# Shaping a nanobody against a DUF1840 domain-containing protein

The starting design was a 116-residue nanobody that sat against the strands of a DUF1840 domain-containing protein from Pseudomonadota, with its second binding loop (CDR2) reaching the neighbouring helices. All structures and binding outcomes here were computed, not measured.

Target sequence: MLYKFKSKAAADLIMLEPQGRQILEIIGKTPGSNGIVTAAQIPGAISALEAAVAASEAQPPAQEGKEAEDEDDQGNRAESVKLRQRAAPFIDMLRKSAAEQADVVWGV

Starting nanobody: EVQLVESGGGLVQPGRSLTLSCAASGFISRFDIVGWYRQAPGKQRELVAAIQYDDTDYADSVKGRFTISRDNAKNSIYLQMNSLRPEDTALYYCAALLQSERRWYWGQGTQVTVSS

Here is the predicted structure of the unmutated complex.
């Protein structure tokens, strides 16, 4: 139900499981019950997240209503504005962790 | 100080519906996660439903039967519980996370009992 991300450099960050899964996939991690983003991996993870947010916000505007009918079984309508909202606190945690050369972990 | 106050619990027959409400003393829009937990006798507390931004998630045992919602104008969080079953009997807590303060806020709980 919830991911709990931990770092020595930041307070725990709690996310709903579907959103935490999306974040981990963007940074190239396998979504699972545990894992790590090492301090060395943080710059790449931040870049991946920022690129994904920029790409999501650069999508050509879909006609509201019409394009919503073409979203499939799960209603993936949320990839634009919601991705920025989801990613921002995780990026903040990564920046704080990088500043102190700390890892970000979950499931531990 | 933030206070959360639950209401709407009670004794209901199986198959019936119940709506839980949670009133917050501060603006509910400031919380990063709002949700409902429950704890049955002899069991660990479990997350039932949660909202983070515009996203919702539910425990598998309640998907399709329970709906969480938030009304920022009324500063309230709701849990609509349909098709109630005896195994839904528990003390239900409203919970809210304010990540900037690194705090979970909890209500005192409202009892839901599903029995014939």
């Amino acid at each position: 139900m919830l991911y709990k991300f931990k770092s020595k450099a930041a307070a725990d960050l709690i996310m709903l499981e579907p959103q935490g899964r999306q974040i981990l996939e963007i940074i190239g991690k396998t979504p699972g019950s545990n894992g790590i983003v090492t301090a060395a991996q943080i710059p790449g993870a931040i870049s991946a997240l920022e690129a994904a947010v920029a790409a999501s916000e650069a999508q050509p505007p879909a006609q509201e209503g019409k394009e919503a009918e073409d979203e499939d079984d799960q209603g993936n309508r949320a990839e634009s504005v919601k991705l920025r909202q989801r990613a921002a606190p995780f990026i903040d945690m990564l920046r704080k962790s990088a500043a102190e050369q700390a890892d970000v972990v979950w499931g531990v | 100080e933030v206070q959360l106050v639950e209401s709407g619990g009670g004794l209901v027959q199986p198959g019936r519906s119940l709506t839980l409400s949670c009133a917050a003393s501060g603006f509910i829009s400031r919380f990063d996660i709002v949700g409902w937990y429950r704890q049955a006798p002899g069991k660990q507390r479990e997350l039932v439903a949660a909202i983070q931004y515009d996203d919702t998630d539910y425990a598998d045992s309640v998907k399709g039967r329970f709906t969480i919602s938030r009304d920022n104008a009324k500063n309230s969080i709701y849990l609509q519980m349909n098709s109630l079953r005896p195994e839904d009997t528990a003390l239900y807590y409203c919970a809210a996370l304010l990540q900037s303060e690194r705090r979970w806020y909890w209500g005192q709980g409202t009892q839901v009992t599903v029995s014939s």

Numbering is sequential along each chain and follows no antibody scheme. The nanobody's Ile33 (CDR1), Leu97 and Trp104 (CDR3) gathered around target Ile14, while its framework residue Leu47 rested on target Met1 and Leu2. Its Gln52 and Gln99 hydrogen-bonded to the target's backbone, and its Asp55 formed salt bridges with target Lys82 and Arg86.

Each step mutated the best nanobody so far, called the reference, and was compared with it.

## CDR2 and the target's helices

Step 1 put phenylalanine in place of Tyr53, glycine in place of Asp54 and glutamate in place of Asp57. Tyr53 had rested on target Gln85, Asp54 had grazed target Lys82, and Asp57 had lain against target Met1 and Pro18, near the like charge of Glu17. With these mutations, the predicted complex was far weaker. No reliable pose emerged, so contacts could not single out a cause.

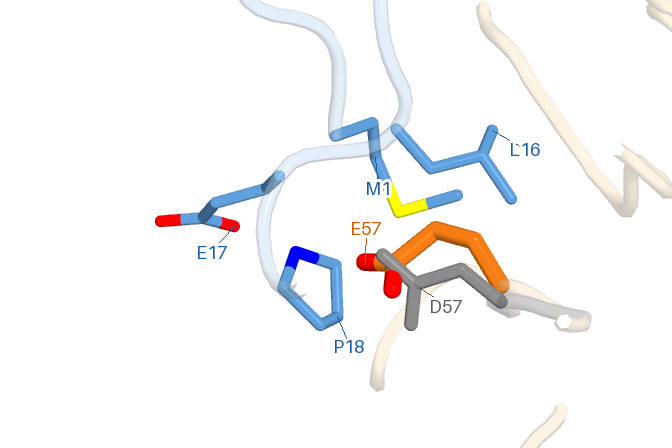
Glutamate (orange) in place of Asp57 (gray), laid onto the earlier pose, with target Met1, Glu17 and Pro18 (blue). The close-ups each come from a single predicted structure, whose polar contacts are dashed; only those that persist from model to model count as bonds in the text.

Step 2 changed the same residues, with histidine in place of Tyr53, tyrosine in place of Asp54 and valine in place of Asp57. Predicted binding went down. The variant could not be placed with confidence, though losing two carboxylates may have disturbed the loop or its attraction to nearby basic residues.

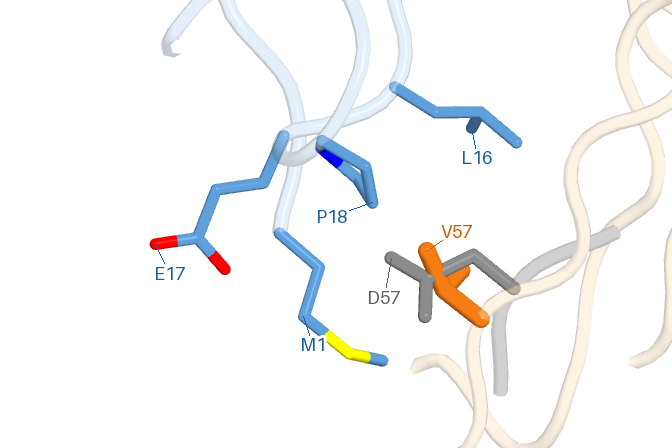
Valine in place of Asp57, with target Met1, Glu17 and Pro18.

Step 3 put valine in place of Tyr53, beside target Gln85, and alanine in place of Asp55, which had hydrogen-bonded to target Gln19 as well as forming its salt bridges. Against the target, this form was predicted to perform worse than the reference. Its pose was uncertain, but alanine can make none of those polar side-chain interactions, a plausible cost.

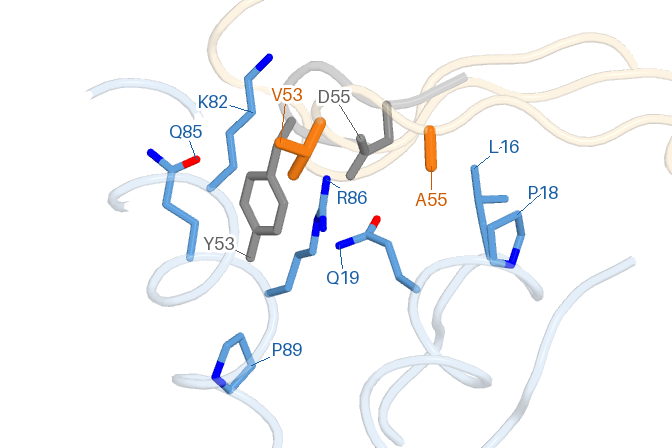
Alanine in place of Asp55 and valine in place of Tyr53, with target Gln19, Lys82, Gln85 and Arg86.

## Around target Ile14 and the preceding loop

Step 4 put valine in place of Ile33, which had touched target Ile14, and arginine in place of Gln99, which had bonded to that residue's backbone. When these were introduced, the modelled complex was tighter, and the variant became the reference. Val33 still touched target Ile14, while Arg99 had no lasting partner, so these contacts did not explain the gain.

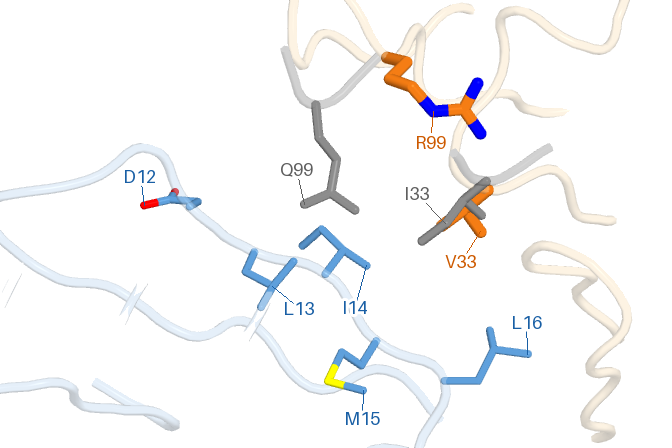
Valine in place of Ile33 and arginine in place of Gln99, with target Asp12, Ile14 and Leu16.

Step 5 put asparagine in place of both Asp32 and Arg102, and isoleucine in place of Val33. Asp32 had brushed target Ile14, Val33 had pressed against it, and Arg102 had bonded to the backbone of target Asp12. Predicted binding stayed about level, and the reference was kept. Asn32 still brushed target Ile14, Asn102 preserved the backbone bond, and Ile33 additionally reached target Leu16. The similar contacts probably accounted for the similar result.

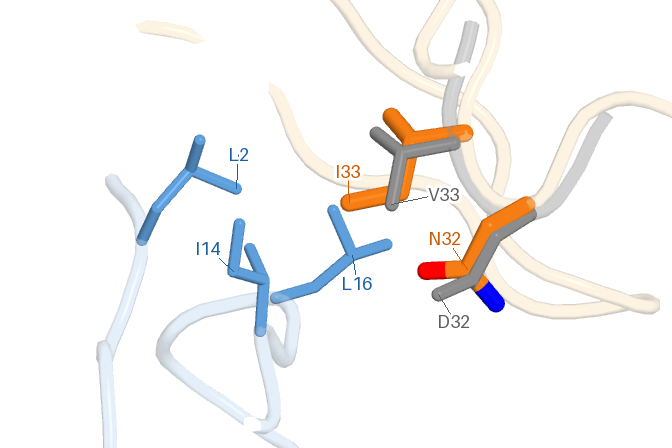
Isoleucine in place of Val33 and asparagine in place of Asp32, with target Leu2, Ile14 and Leu16.

Step 6 put valine in place of Tyr58 and phenylalanine in place of Ala59, both at the fringe of target Met1, and histidine in place of Arg102, the partner of target Asp12. This form was expected to perform worse than the reference. Val58 remained marginal, Phe59 leaned on target Met1, and His102 met target Ala11. The backbone bond to target Asp12 disappeared, as did the packing of Asp54 against target Lys82, and these losses may have outweighed the new contacts.

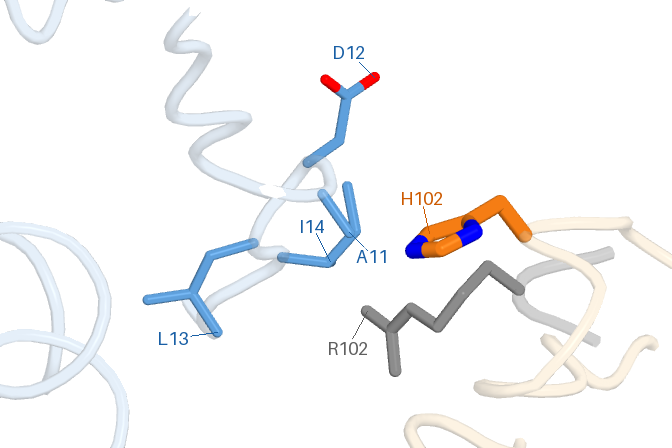
Histidine in place of Arg102, with target Ala11 and Asp12.

## CDR2 and its neighbours along the target's strands

Step 7 put leucine in place of Gln52, which had hydrogen-bonded to the backbone of target Ile14 and Leu16, and tyrosine in place of Asp57, beside target Met1 and Pro18. With this pair, the computed complex was far weaker. There was no dependable pose, but leucine lacks the amide needed for those bonds, which likely contributed.

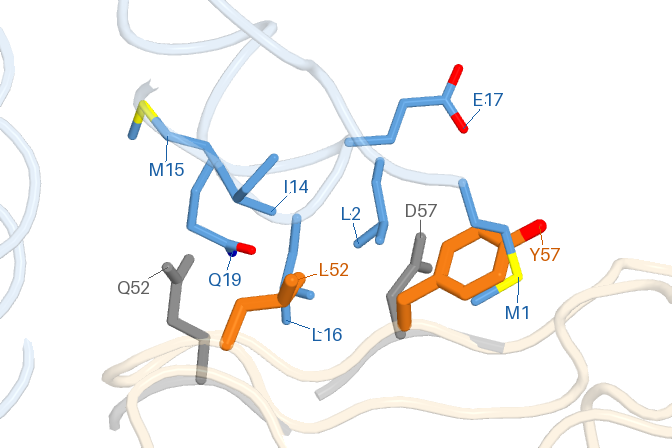
Tyrosine in place of Asp57 and leucine in place of Gln52, laid onto the earlier pose, with target Met1, Ile14 and Leu16.

Step 8 put tryptophan in place of Val33, threonine in place of Ala50 and isoleucine in place of Asp55. Val33 had touched target Ile14, Ala50 had skimmed target Met1 and Leu16, and Asp55 had paired with target Arg86. Predicted binding fell sharply. The pose was unresolved, leaving crowding by larger side chains and loss of the salt bridge as possible causes.

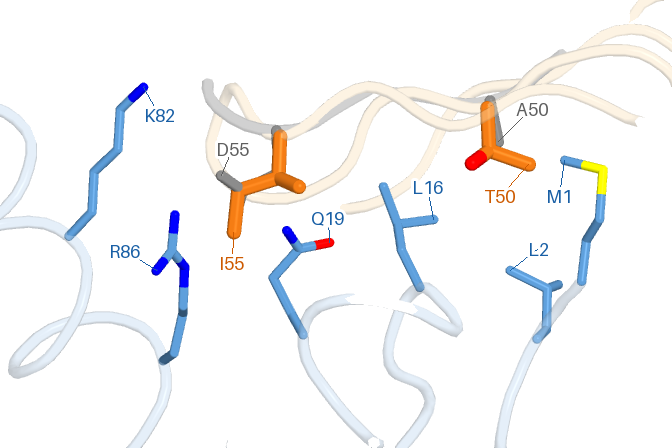
Isoleucine in place of Asp55 and threonine in place of Ala50, laid onto the earlier pose, with target Met1, Leu16, Gln19 and Arg86.

Step 9 put glutamate in place of Asp32, valine in place of Ala50 and tyrosine in place of Arg102. Asp32 and Ala50 had made only glancing contacts, whereas Arg102 had bonded to target Asp12. This form was predicted to perform far worse than the reference and had no trustworthy pose. Like step 8, it placed a branched side chain at position 50, where room may have been scarce.

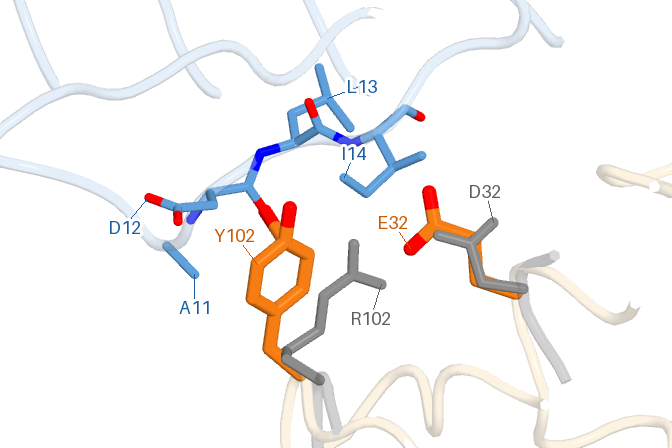
Tyrosine in place of Arg102 and glutamate in place of Asp32, with target Ala11, Asp12 and Ile14.

Step 10 put threonine in place of Asp55, leucine in place of Asp57 and tryptophan in place of Ala59. Asp55 had engaged target Gln19 and Arg86, and the other two had bordered target Met1. When these were introduced, the predicted complex was far weaker. No clear pose was found, although the missing charge opposite target Arg86 was again a candidate.

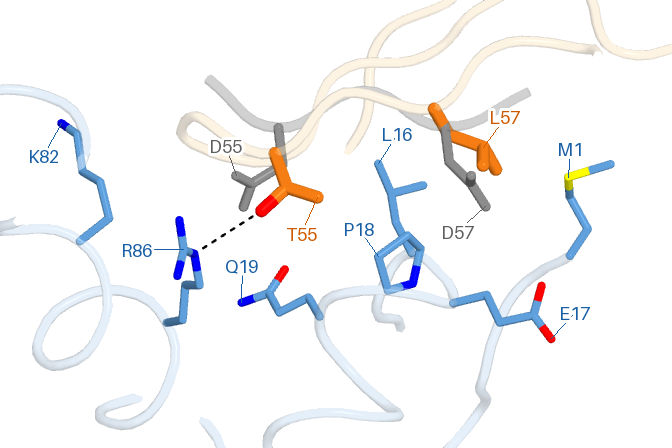
Leucine in place of Asp57 and threonine in place of Asp55, with target Met1, Pro18, Gln19 and Arg86.

Step 11 put tyrosine in place of Gln52, tryptophan in place of Asp57 and asparagine in place of Arg102. Gln52 and Arg102 had bonded to the target's backbone, and Asp57 had touched target Met1 and Pro18. Computed binding dropped steeply, with no reliable pose. Since Asn102 had been tolerated in step 5, the bulky CDR2 aromatics were the likelier cause.

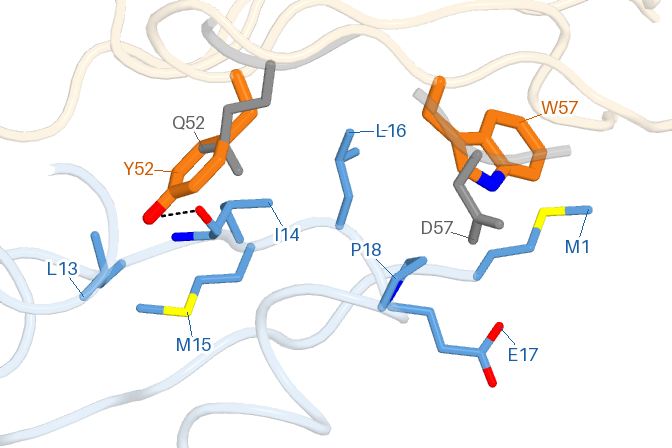
Tyrosine in place of Gln52 and tryptophan in place of Asp57, with target Met1, Ile14, Leu16 and Pro18.

Step 12 put tyrosine in place of Asp57, near target Glu17, and serine in place of Arg102, the partner of target Asp12. Against the target, this form was modelled as worse than the reference. Tyr57 bonded to the backbone of target Met1 and spread across its Leu16, Glu17 and Pro18. However, Ser102 held no steady contact and Asp54 no longer packed against target Lys82, so the aromatic's new contacts apparently failed to compensate.

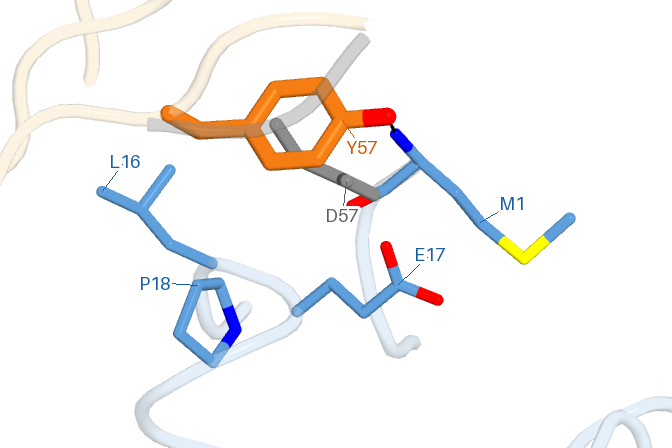
Tyrosine in place of Asp57, with target Met1, Leu16, Glu17 and Pro18.

Step 13 put leucine in place of Ile51 and arginine in place of both Asp54 and Tyr58. Ile51 had grazed target Leu16, Tyr58 had grazed target Met1, and Asp54 had rested on target Lys82. Predicted binding went down. Leu51 stayed peripheral, neither arginine found a stable partner, and Leu47 lost its packing with target Leu2. Repulsion between Arg54 and the target's lysine may have added to the cost of losing the aspartate.

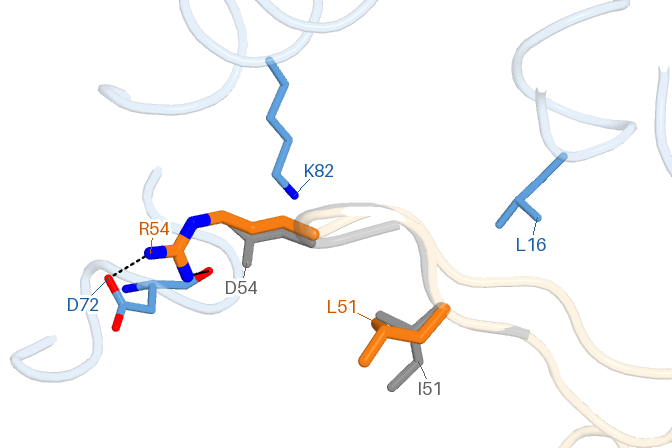
Arginine in place of Asp54 and leucine in place of Ile51, with target Leu16, Asp72 and Lys82.

## CDR1, CDR3 and the stretch from target Ala11 to Pro18

Step 14 put serine in place of Arg30, phenylalanine in place of Tyr53 and tryptophan in place of Leu97. Arg30 had lacked a steady contact, Tyr53 now only brushed target Gln85, and Leu97 had touched target Ile14. With these mutations, the predicted complex was tighter, and the variant became the reference.

The pose shifted. Ser30 remained free, Phe53 settled against target Gln85, and Trp97 covered target Asp12 and Ile14. Arg99, carried from step 4, now bonded to the backbone of target Ala11 and Asp12. The broad indole ring may have helped reseat CDR3, though its effect was not isolated.

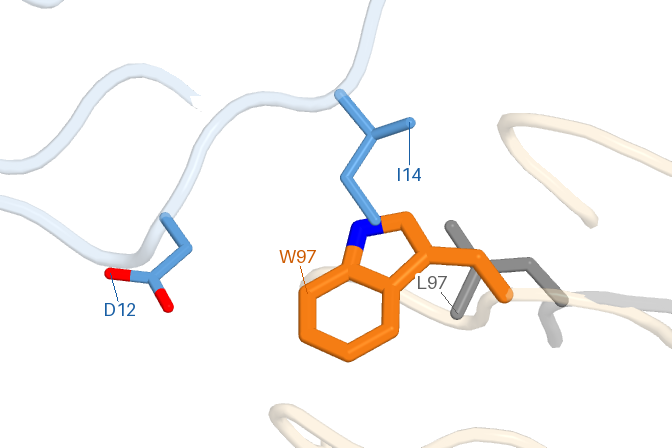
Tryptophan in place of Leu97, with target Asp12 and Ile14.

Step 15 put leucine in place of Phe31 and asparagine in place of both Asp32 and Arg102. Of these, only Arg102 had held a steady contact, with target Ala11. This form was predicted to perform better than the reference and replaced it. Leu31 reached target Pro89, Asn102 lay against target Asp12, and Val33 gained target Leu16, while Asn32 stayed unengaged. The added hydrophobic packing plausibly helped, but the asparagines could also have mattered in the shifted pose.

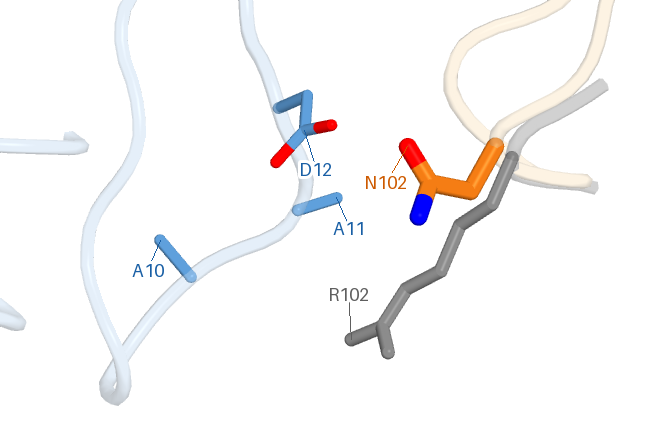
Asparagine in place of Arg102, with target Ala10, Ala11 and Asp12.

Step 16 put leucine in place of Val33 and glutamate in place of both Asp57 and Arg103. Val33 had touched target Ile14 and Leu16, Asp57 had touched target Met1 and Pro18, and Arg103 had lacked a lasting partner. When these were introduced, the modelled complex was far weaker. Leu33 exchanged target Ile14 for Leu2, Glu57 added target Leu16, and Glu103 remained unengaged. Looser packing around target Ile14 or the longer acid at position 57 may have been responsible.

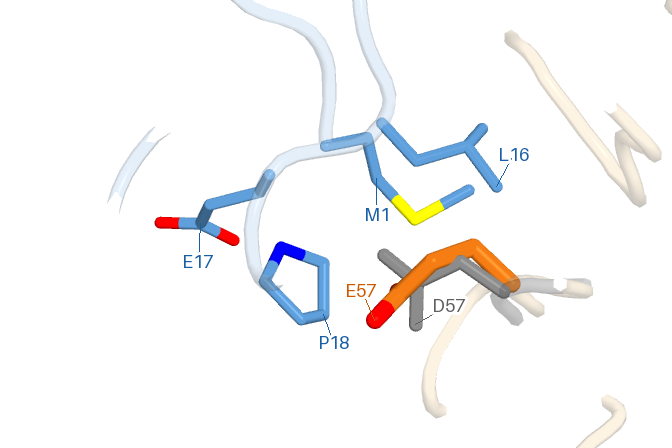
Glutamate in place of Asp57, with target Met1, Leu16, Glu17 and Pro18.

## The whole interface

The best design came from step 15, and its predicted binding was far better than that of the start, with a confidently modelled interface. It carried Val33 and Arg99 from step 4, Ser30, Phe53 and Trp97 from step 14, and Leu31, Asn32 and Asn102 from step 15.

Final nanobody: EVQLVESGGGLVQPGRSLTLSCAASGFISSLNVVGWYRQAPGKQRELVAAIQFDDTDYADSVKGRFTISRDNAKNSIYLQMNSLRPEDTALYYCAAWLRSENRWYWGQGTQVTVSS

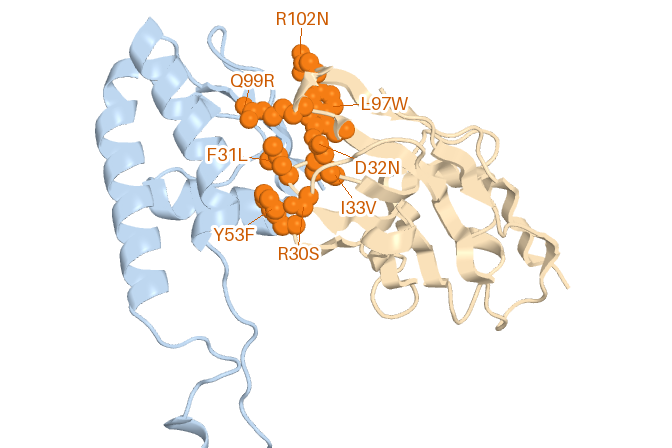
The final complex, with the target pale blue, the nanobody pale orange and the side chains that differ from the start as orange spheres.

Because mutations always came in groups, preferences at single positions are inferences. The predictions favored hydrophobic cover for the target's strands, with compact Val33 and aromatic Trp97 and Trp104 around target Ile14, and Leu47 on target Met1 and Leu2. At the edge, nonpolar Leu31 and Phe53 met target Pro89 and Gln85. The predictions also favored side chains that could hydrogen-bond to the target's backbone, namely Gln52 and Arg99, and an acid at position 55 facing target Arg86. Position 102 accommodated arginine or asparagine.

The changes to avoid lay mostly in CDR2. Every variant that replaced Gln52, Asp54, Asp55, Asp57 or Tyr58, or enlarged Ala50 or Ala59, was predicted to bind worse, as were those with leucine or tryptophan at position 33. Even beside the like charge of target Glu17, the predictions favored keeping the short aspartate at position 57.